An aspartate on a loop of the target, a SEA domain-containing protein from Spiruromorpha, held hydrogen bonds with both a threonine and a tyrosine of the starting nanobody. All structures and outcomes described here came from a computational model, so they are plausible predictions that have not been checked by measurement.

Target sequence: MILVPSLFTATTFLAVYRFIINFTDLPYSNELRNPYTKQYIRISRQISNAFKNILASLPGQHNISIIGYRYQQVLGTLVTIEVTSRKAEPKLRKIIEKAIRTGYIGGYAVGFDGFEYYTLKGH

Starting nanobody: QVQLVETGGGLVQPGGSLRLSCTASGFDLSKSSATWYRQAPGKQRELVAVIKRKSNKTNYTDSVRGRFTISRDNTKNMVYLQMNSLKPEDTAVYYCNVSVGGSWGQGTQVTVSS

Predicted structure:
């Protein structure tokens, strides 16, 4: 039965939160343009696992998706990360900002230059 | 809480030079990337230059590359922006910042006018 994806997307409310974060010392490479490369998969797994650990104090399950990597002229690598939750997470932005203030996410140096946060309504 | 003070702005003719300084209090600048921004009247604040925390590698927005040089002196806890070959479009309030977050300073006004 191939109804699960349609049923899931049609009947389930999901709150989606998008972060854009500068990974200050992560080199931007051609491999980071292609989600099927070993480098993309490895780095995305490390970042998503780091996000899961940061969010461990929030009740419920959260899906972490690495949407992609982008080059910014001055800052270098910007990473777009989405957090999906079945309920509103009003503390999520502050939790991630606190992690950035430590200077690291998952062993990667990070910073606030170029930081963006969005709530993607109706998604 | 990190506090940042920018100095060194002024009025200069096109083709002139200025050196901006940024002093941090309550934070060791060597532990963070440092960034210069500028904001012209009626425009959004824009990135100008960055210096990375450990490697001291630098990068610049295209409009200033080759004319501006960001540097730091960790012994004095200071970051600098050397601005050469200044153009009227460089007229702005210049701000420094640190990558791990902090309060914006007042900035320093740079005016390039004949």
């Amino acid at each position: 039965m191939i109804l699960v994806p349609s049923l899931f997307t049609a009947t389930t409310f999901l709150a989606v939160y998008r972060f854009i974060i500068n990974f200050t010392d992560l080199p931007y490479s051609n491999e980071l343009r292609n989600p099927y490369t070993k480098q993309y998969i490895r780095i995305s797994r490390q970042i998503s696992n780091a996000f899961k650990n940061i969010l461990a104090s929030l009740p419920g399950q959260h899906n972490i998706s690495i949407i992609g990597y982008r080059y910014q002229q001055v800052l270098g690598t910007l990473v777009t990360i989405e957090v999906t939750s079945r309920k509103a997470e009003p503390k999520l932005r502050k939790i991630i900002e606190k992690a950035i203030r430590t200077g690291y996410i998952g062993g990667y140096a990070v910073g606030f230059d170029g930081f963006e946060y969005y709530t993607l309504k109706g998604h | 809480q990190v506090q940042l003070v920018e100095t060194g702005g002024g009025l200069v003719q096109p083709g002139g030079s200025l050196r901006l300084s940024c002093t941090a209090s309550g934070f060791d600048l060597s532990k963070s990337s440092a960034t210069w921004y500028r904001q012209a009247p009626g425009k959004q604040r824009e990135l100008v230059a960055v210096i990375k925390r450990k490697s001291n590698k630098t990068n610049y927005t295209d409009s200033v590359r080759g004319r501006f040089t960001i540097s730091r002196d960790n012994t004095k806890n200071m970051v600098y922006l050397q601005m050469n070959s200044l153009k009227p479009e460089d007229t702005a309030v210049y701000y420094c910042n640190v990558s791990v977050g902090g309060s914006w300073g007042q900035g320093t006004q740079v005016t390039v006018s004949s």

Numbering runs sequentially along each chain, without an antibody scheme. The aspartate was target D113, and its binder partners were T35 and Y37. Binder S99 paired its backbone with that of target F112, and binder K52 bonded to the backbone of target T24. Binder L47, V50, N59, T61 and D62 gathered around the target stretch from Y71 to L75. Each trial added mutations to the best design so far, called the template.

Trial 1 made S55R/V100I. S55, in CDR2, had no stable target contact, while V100, in CDR3, grazed target I100, R101, G103 and F112. With these mutations, the binder was predicted to rank above the starting design, and it became the template. R55 remained free, but the isoleucine rested against target R101 and G103, and binder K54 settled against target D25. The extra carbon may have helped position 100 reach the surface, although neither mutation was tested alone.

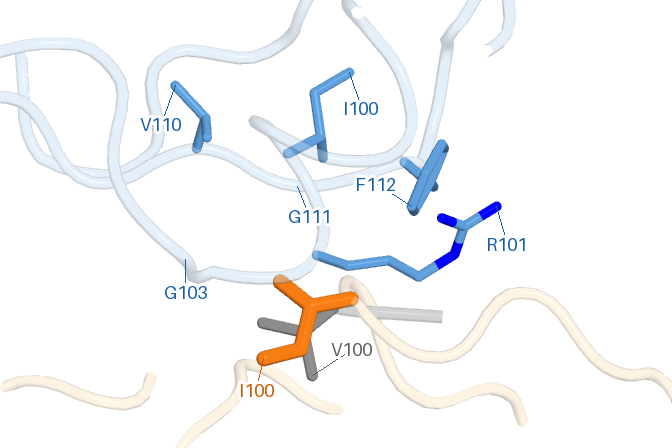
V100I near target R101 and G103, with the old side chain gray, the new one orange and target residues blue. The close-ups each come from a single predicted structure, whose polar contacts are dashed; the text goes by what most predictions agree on, which may be fewer bonds.

Trial 2 introduced S99N/G101D in CDR3. Besides its backbone pairing, S99 hydrogen-bonded to target D113 in this template, and G101 brushed target F112. The predicted effect was much weaker binding, so the template was kept. The variant could not be placed reliably, leaving no contacts to interpret. A longer side chain at 99, or an added negative charge near that acidic loop, may have been unwelcome.

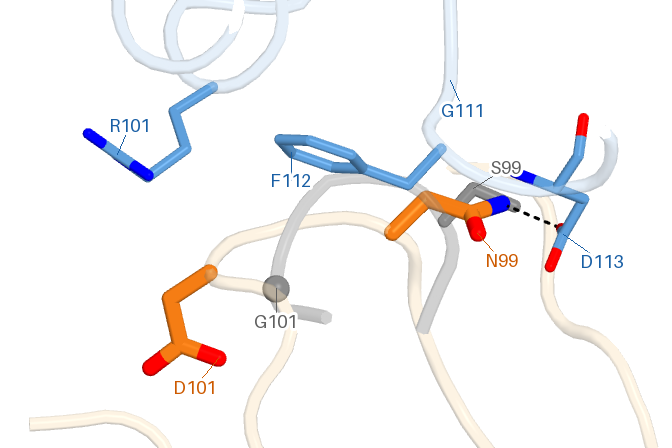
S99N/G101D with target R101, G111, F112 and D113.

Trial 3 tried R53G/I100V. R53, in CDR2, hydrogen-bonded to target Y104, and binder I100 lay against target R101 and G103. Compared with the template, the variant's predicted binding was far worse, and it was dropped. Glycine made no lasting contact, valine only skimmed the surface, and binder K54 left target D25. Binder D62 also lost its backbone bond to target Q73, though K52 gained one to the backbone of target L75. Shortening both side chains probably removed support from the wider interface.

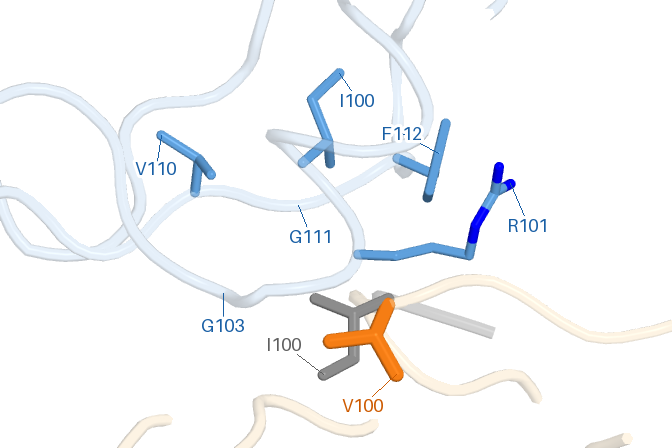
Binder I100V beside target R101, G103 and F112.

Trial 4 made N59R/I100L. N59, in CDR2, bonded to the backbone of target Q73 and leaned on V74, while binder I100 met target R101 and G103. The pair was predicted to weaken the interaction and was not kept. R59 bonded to target Y71 and touched V74 and G76, whereas leucine retained only target G103. The new contacts apparently did not repay the loss of the backbone bond and the R101 packing.

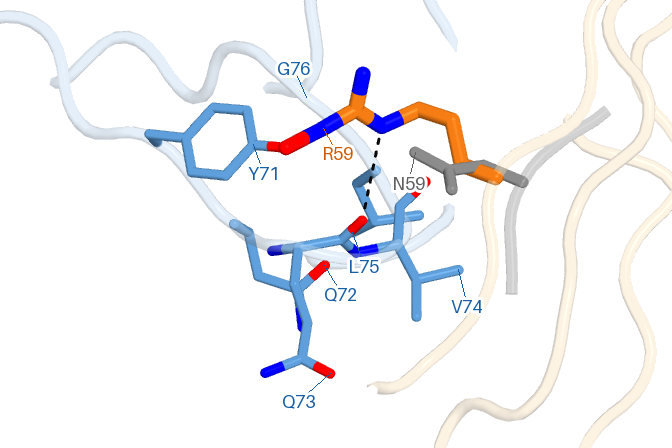
N59R beside target Y71, Q73, V74 and G76.

Trial 5 tested R53I/N59Y, replacing the binder's hydrogen-bond partners for target Y104 and the Q73 backbone. Predicted affinity fell sharply, and the template stood. No dependable binding arrangement emerged. Isoleucine has no side-chain hydrogen-bond donor and tyrosine needs much more room than asparagine, so either could have been responsible.

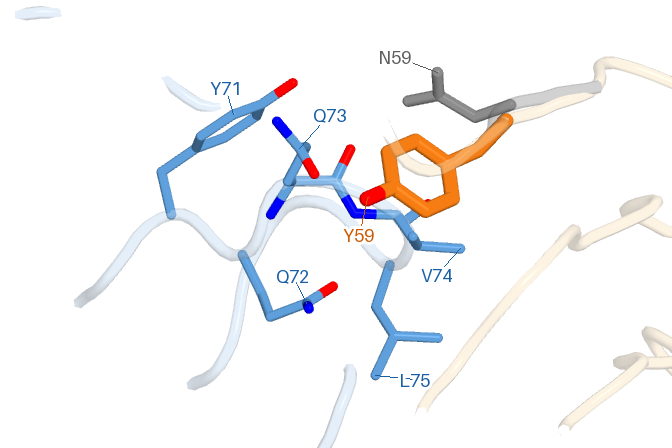
N59Y laid onto the template's pose, near target Y71, Q73 and V74.

Trial 6 introduced K52R/I100W. K52, in CDR2, bonded to the backbone of target T24, and binder I100 sat against target R101 and G103. The variant was modelled as a much weaker binder than the template and was set aside. R52 touched target T24 but bonded to the L75 backbone instead, and tryptophan kept only target R101. Binder L47 gained contact with target Q72, while K54 lost target D25. Both larger side chains may have fitted their sites poorly.

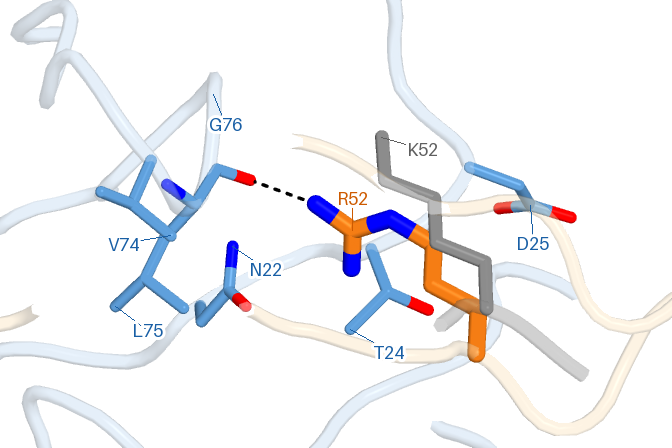
K52R with target T24, D25 and L75.

Trial 7 combined R53G/S99N. The arginine had reached target Y104, and the serine had bonded to target F112 and D113. With this pair, the binder was expected to rank far below the template, which was retained. Its position on the target was too uncertain to explain the result. Each mutation had already appeared in another unfavorable pair, which cast suspicion on both without isolating either.

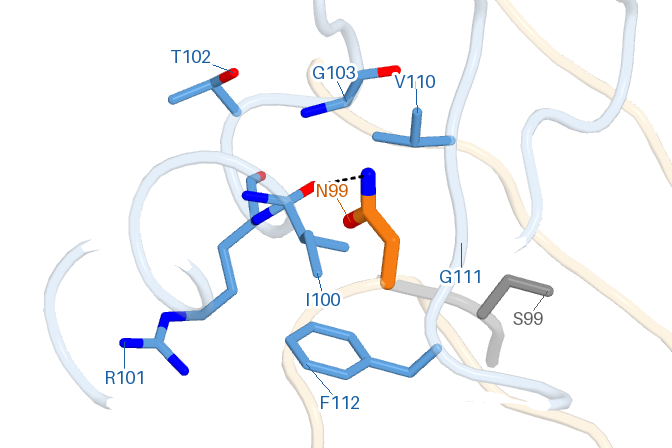
S99N with target V110, G111 and F112.

Trial 8 made A34V/K57A, in CDR1 and CDR2 respectively. Neither original residue had a persistent contact with the target. The predicted effect was stronger binding, and the variant became the template. Neither new residue engaged the target, so contacts did not explain the gain. Valine might have steadied the nanobody's own structure beneath its binding loops, but that remained conjecture.

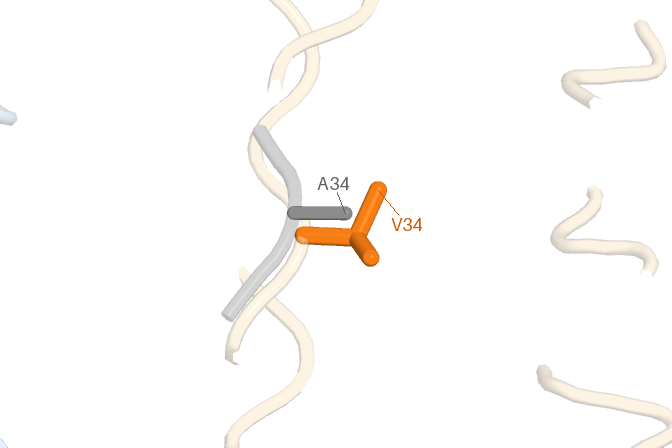
A34V, with no target residue close enough to be drawn.

Trial 9 tried K52H/S99E, at residues that bonded to the backbones of target T24 and F112, respectively. Against the template, its computed binding was judged far worse, and it was discarded. The nanobody shifted on the target, with H52 bonding to the backbone of target L75. E99 still bonded to the target F112 backbone but brought its negative charge close to D113, which lost its bonds to binder T35 and Y37. Repulsion between the acids plausibly disrupted that cluster, and new bonds from binder R53 to the target backbone did not make up for it.

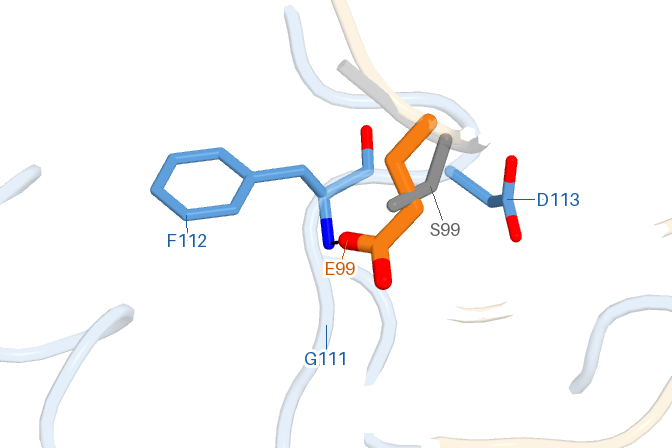
S99E near target F112 and D113, with the old binder laid onto the new pose.

Trial 10 tested S99R/G101S. S99 paired with the backbone of target F112, a residue that G101 touched only lightly. Expected affinity dropped steeply, so the template was unchanged. The model found no trustworthy placement for the variant. Arginine might seem a natural partner for target D113, but the results with asparagine, glutamate and now arginine suggested that position 99 had little room, whatever the charge.

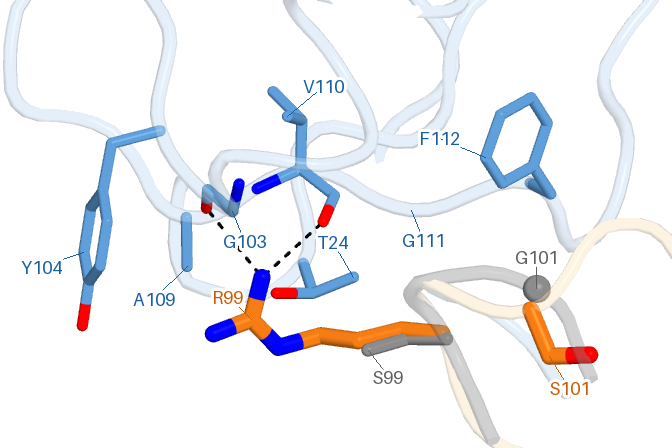
S99R/G101S with target V110, G111 and F112.

Trial 11 introduced S33L/R53G. S33, in CDR1, just reached target T24, and R53 bonded to target Y104. The variant was predicted to be a far weaker binder than the template and was not carried forward. Its contacts could not be assigned with confidence. Removing the arginine was again a plausible cause, although a hydrophobic leucine beside the polar target T24 could also have contributed.

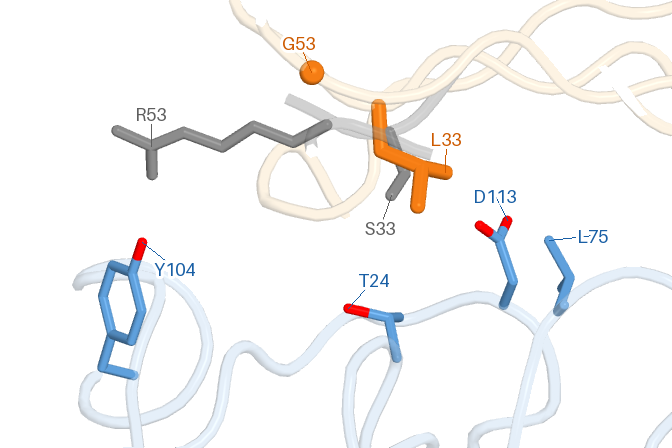
S33L/R53G with target T24, L75, Y104 and D113.

Trial 12 made S33D/G101S, at residues in glancing contact with target T24 and F112, respectively. With these mutations, the binder was predicted to rank above the template, and it took over that role. D33 hydrogen-bonded to target T24 and nestled against it, while S101 still only grazed target F112. Binder R53 now bonded to the backbones of target G103 and V110 and lay against A109, although binder I100 loosened from target R101. A carboxylate is a good acceptor for a threonine hydroxyl, and it may also have helped orient R53. A contribution from G101S could not be excluded.

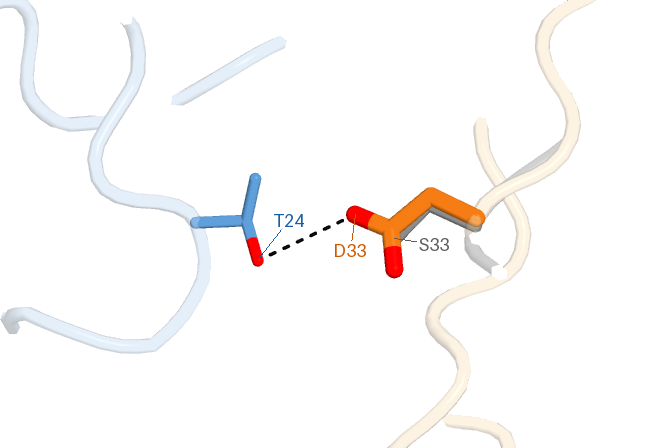
S33D beside target T24.

Trial 13 tried D33N/S101N. D33 held the bond to target T24, and S101 brushed target F112. The expected effect was that binding became much weaker, so the template stayed. Both asparagines made only faint contact. Binder R53 returned to target Y104, giving up G103, A109 and V110. Because asparagine is nearly the shape of aspartate but neutral, this suggested that the charge at 33 supported both the T24 bond and the arginine's placement.

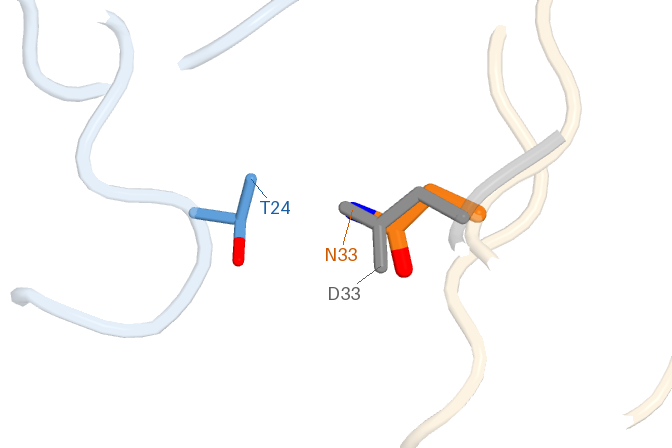
D33N beside target T24.

Trial 14 tested D33N/I100Y. D33 bonded to target T24, while binder I100 now only skimmed target I100, R101, G103, V110 and F112. Set against the template, the variant's modelled binding was far worse, and it was rejected. N33 again slackened its hold on target T24, R53 lost the same contacts, and the tyrosine scarcely met target R101 and F112. Seeing these losses recur with a different accompanying mutation strengthened the case for aspartate at 33.

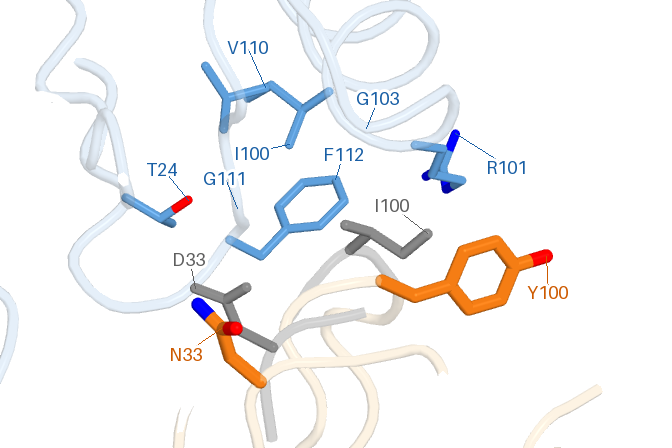
D33N/I100Y with target T24, R101 and F112.

Trial 15 introduced K52R/R53S. K52 bonded to the backbone of target T24, and R53 engaged target G103, A109 and V110. The pair was expected to weaken the interaction greatly and was not adopted. R52 once more bonded to the backbone of target L75, and serine found no stable partner. Binder D33 and K54 also let go of target T24 and D25, suggesting that these neighboring contacts depended on one another.

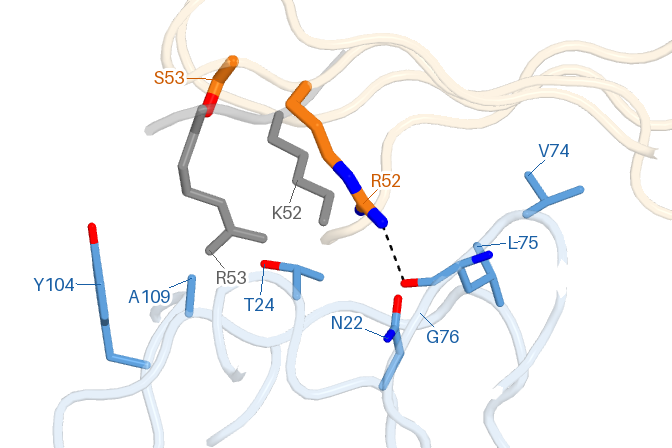
K52R/R53S with target T24, L75, Y104 and A109.

Trial 16 made D33Y/S101Y, replacing the aspartate bonded to target T24 and the serine that grazed target F112. Computed affinity fell a long way, and the template was kept. Y33 bonded to target N22 and pressed against T24 and G111, while Y101 met target R101. However, binder R53 lost target A109 and V110, and K54 lost target D25. The bulky rings seemed to make their contacts at the expense of more useful ones.

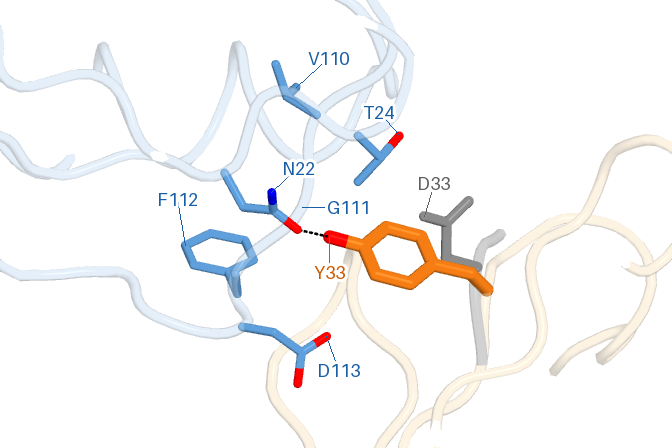
D33Y with target N22, T24 and G111.

Trial 17 tried R53Y/I100D. R53 bonded to the backbones of target G103 and V110 and rested on A109, while binder I100 lightly touched the patch around target R101. The variant was predicted to bind far more weakly than the template and was dropped. No reliable complex was obtained to show why. Tyrosine probably could not reproduce arginine's spread of hydrogen-bond donors, and aspartate may have been costly to strip of water against a partly nonpolar surface.

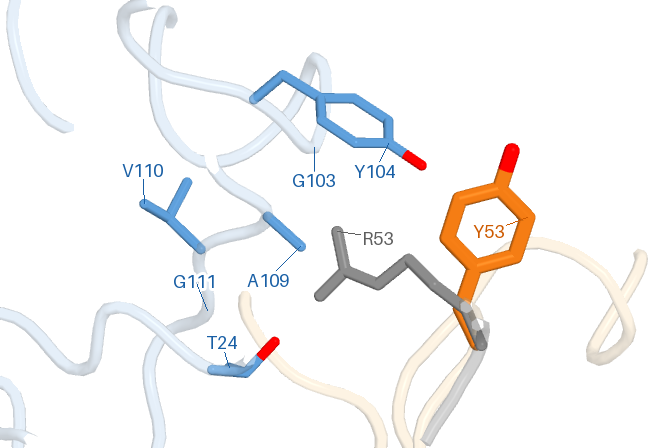
R53Y laid onto the template's pose, near target G103, A109 and V110.

The best design overall came from trial 12 and carried S33D/A34V/S55R/K57A/V100I/G101S. It was predicted to bind far better than the starting nanobody, and its interface was modelled with confidence.

Final nanobody: QVQLVETGGGLVQPGGSLRLSCTASGFDLSKSDVTWYRQAPGKQRELVAVIKRKRNATNYTDSVRGRFTISRDNTKNMVYLQMNSLKPEDTAVYYCNVSISGSWGQGTQVTVSS

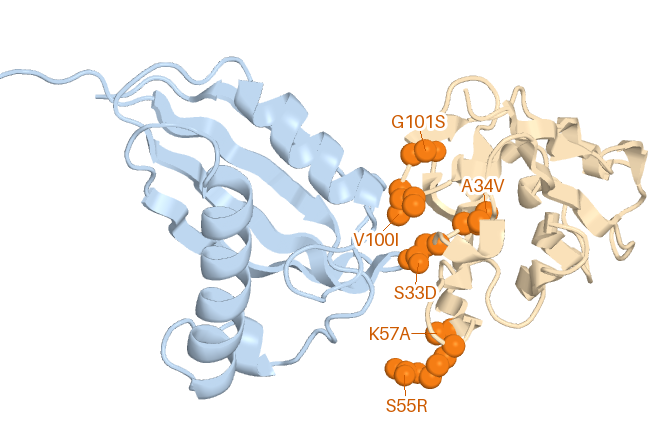
The whole final complex, with the target pale blue, the binder pale orange and side chains that differ from the start as orange spheres.

Taken together, the predictions favored a binder that surrounded target D113 with neutral hydrogen-bond donors: T35, Y37, N97 and a small S99, whose backbone also paired with target F112. Hydrophobic binder residues L47 and V50 covered target V74, with L47 also reaching L75, while polar N59, T61 and D62 held target Q73. Of these binder positions, only 59 and 99 were varied, so the case for the others rested on their modelled contacts.

Around target T24 and D25, the predictions favored aspartate at binder position 33 and lysine at 52, with K54 forming a salt bridge to D25. Arginine suited position 53, where it could reach the backbones of target G103 and V110. Isoleucine fared best at binder position 100, though its final contact was light. Since mutations always came in pairs, these individual preferences were inferences. The predictions argued against replacing R53, neutralizing D33, enlarging S99, bringing an acid close to target D113, or putting bulky side chains at binder positions 33, 52, 59, 100 and 101.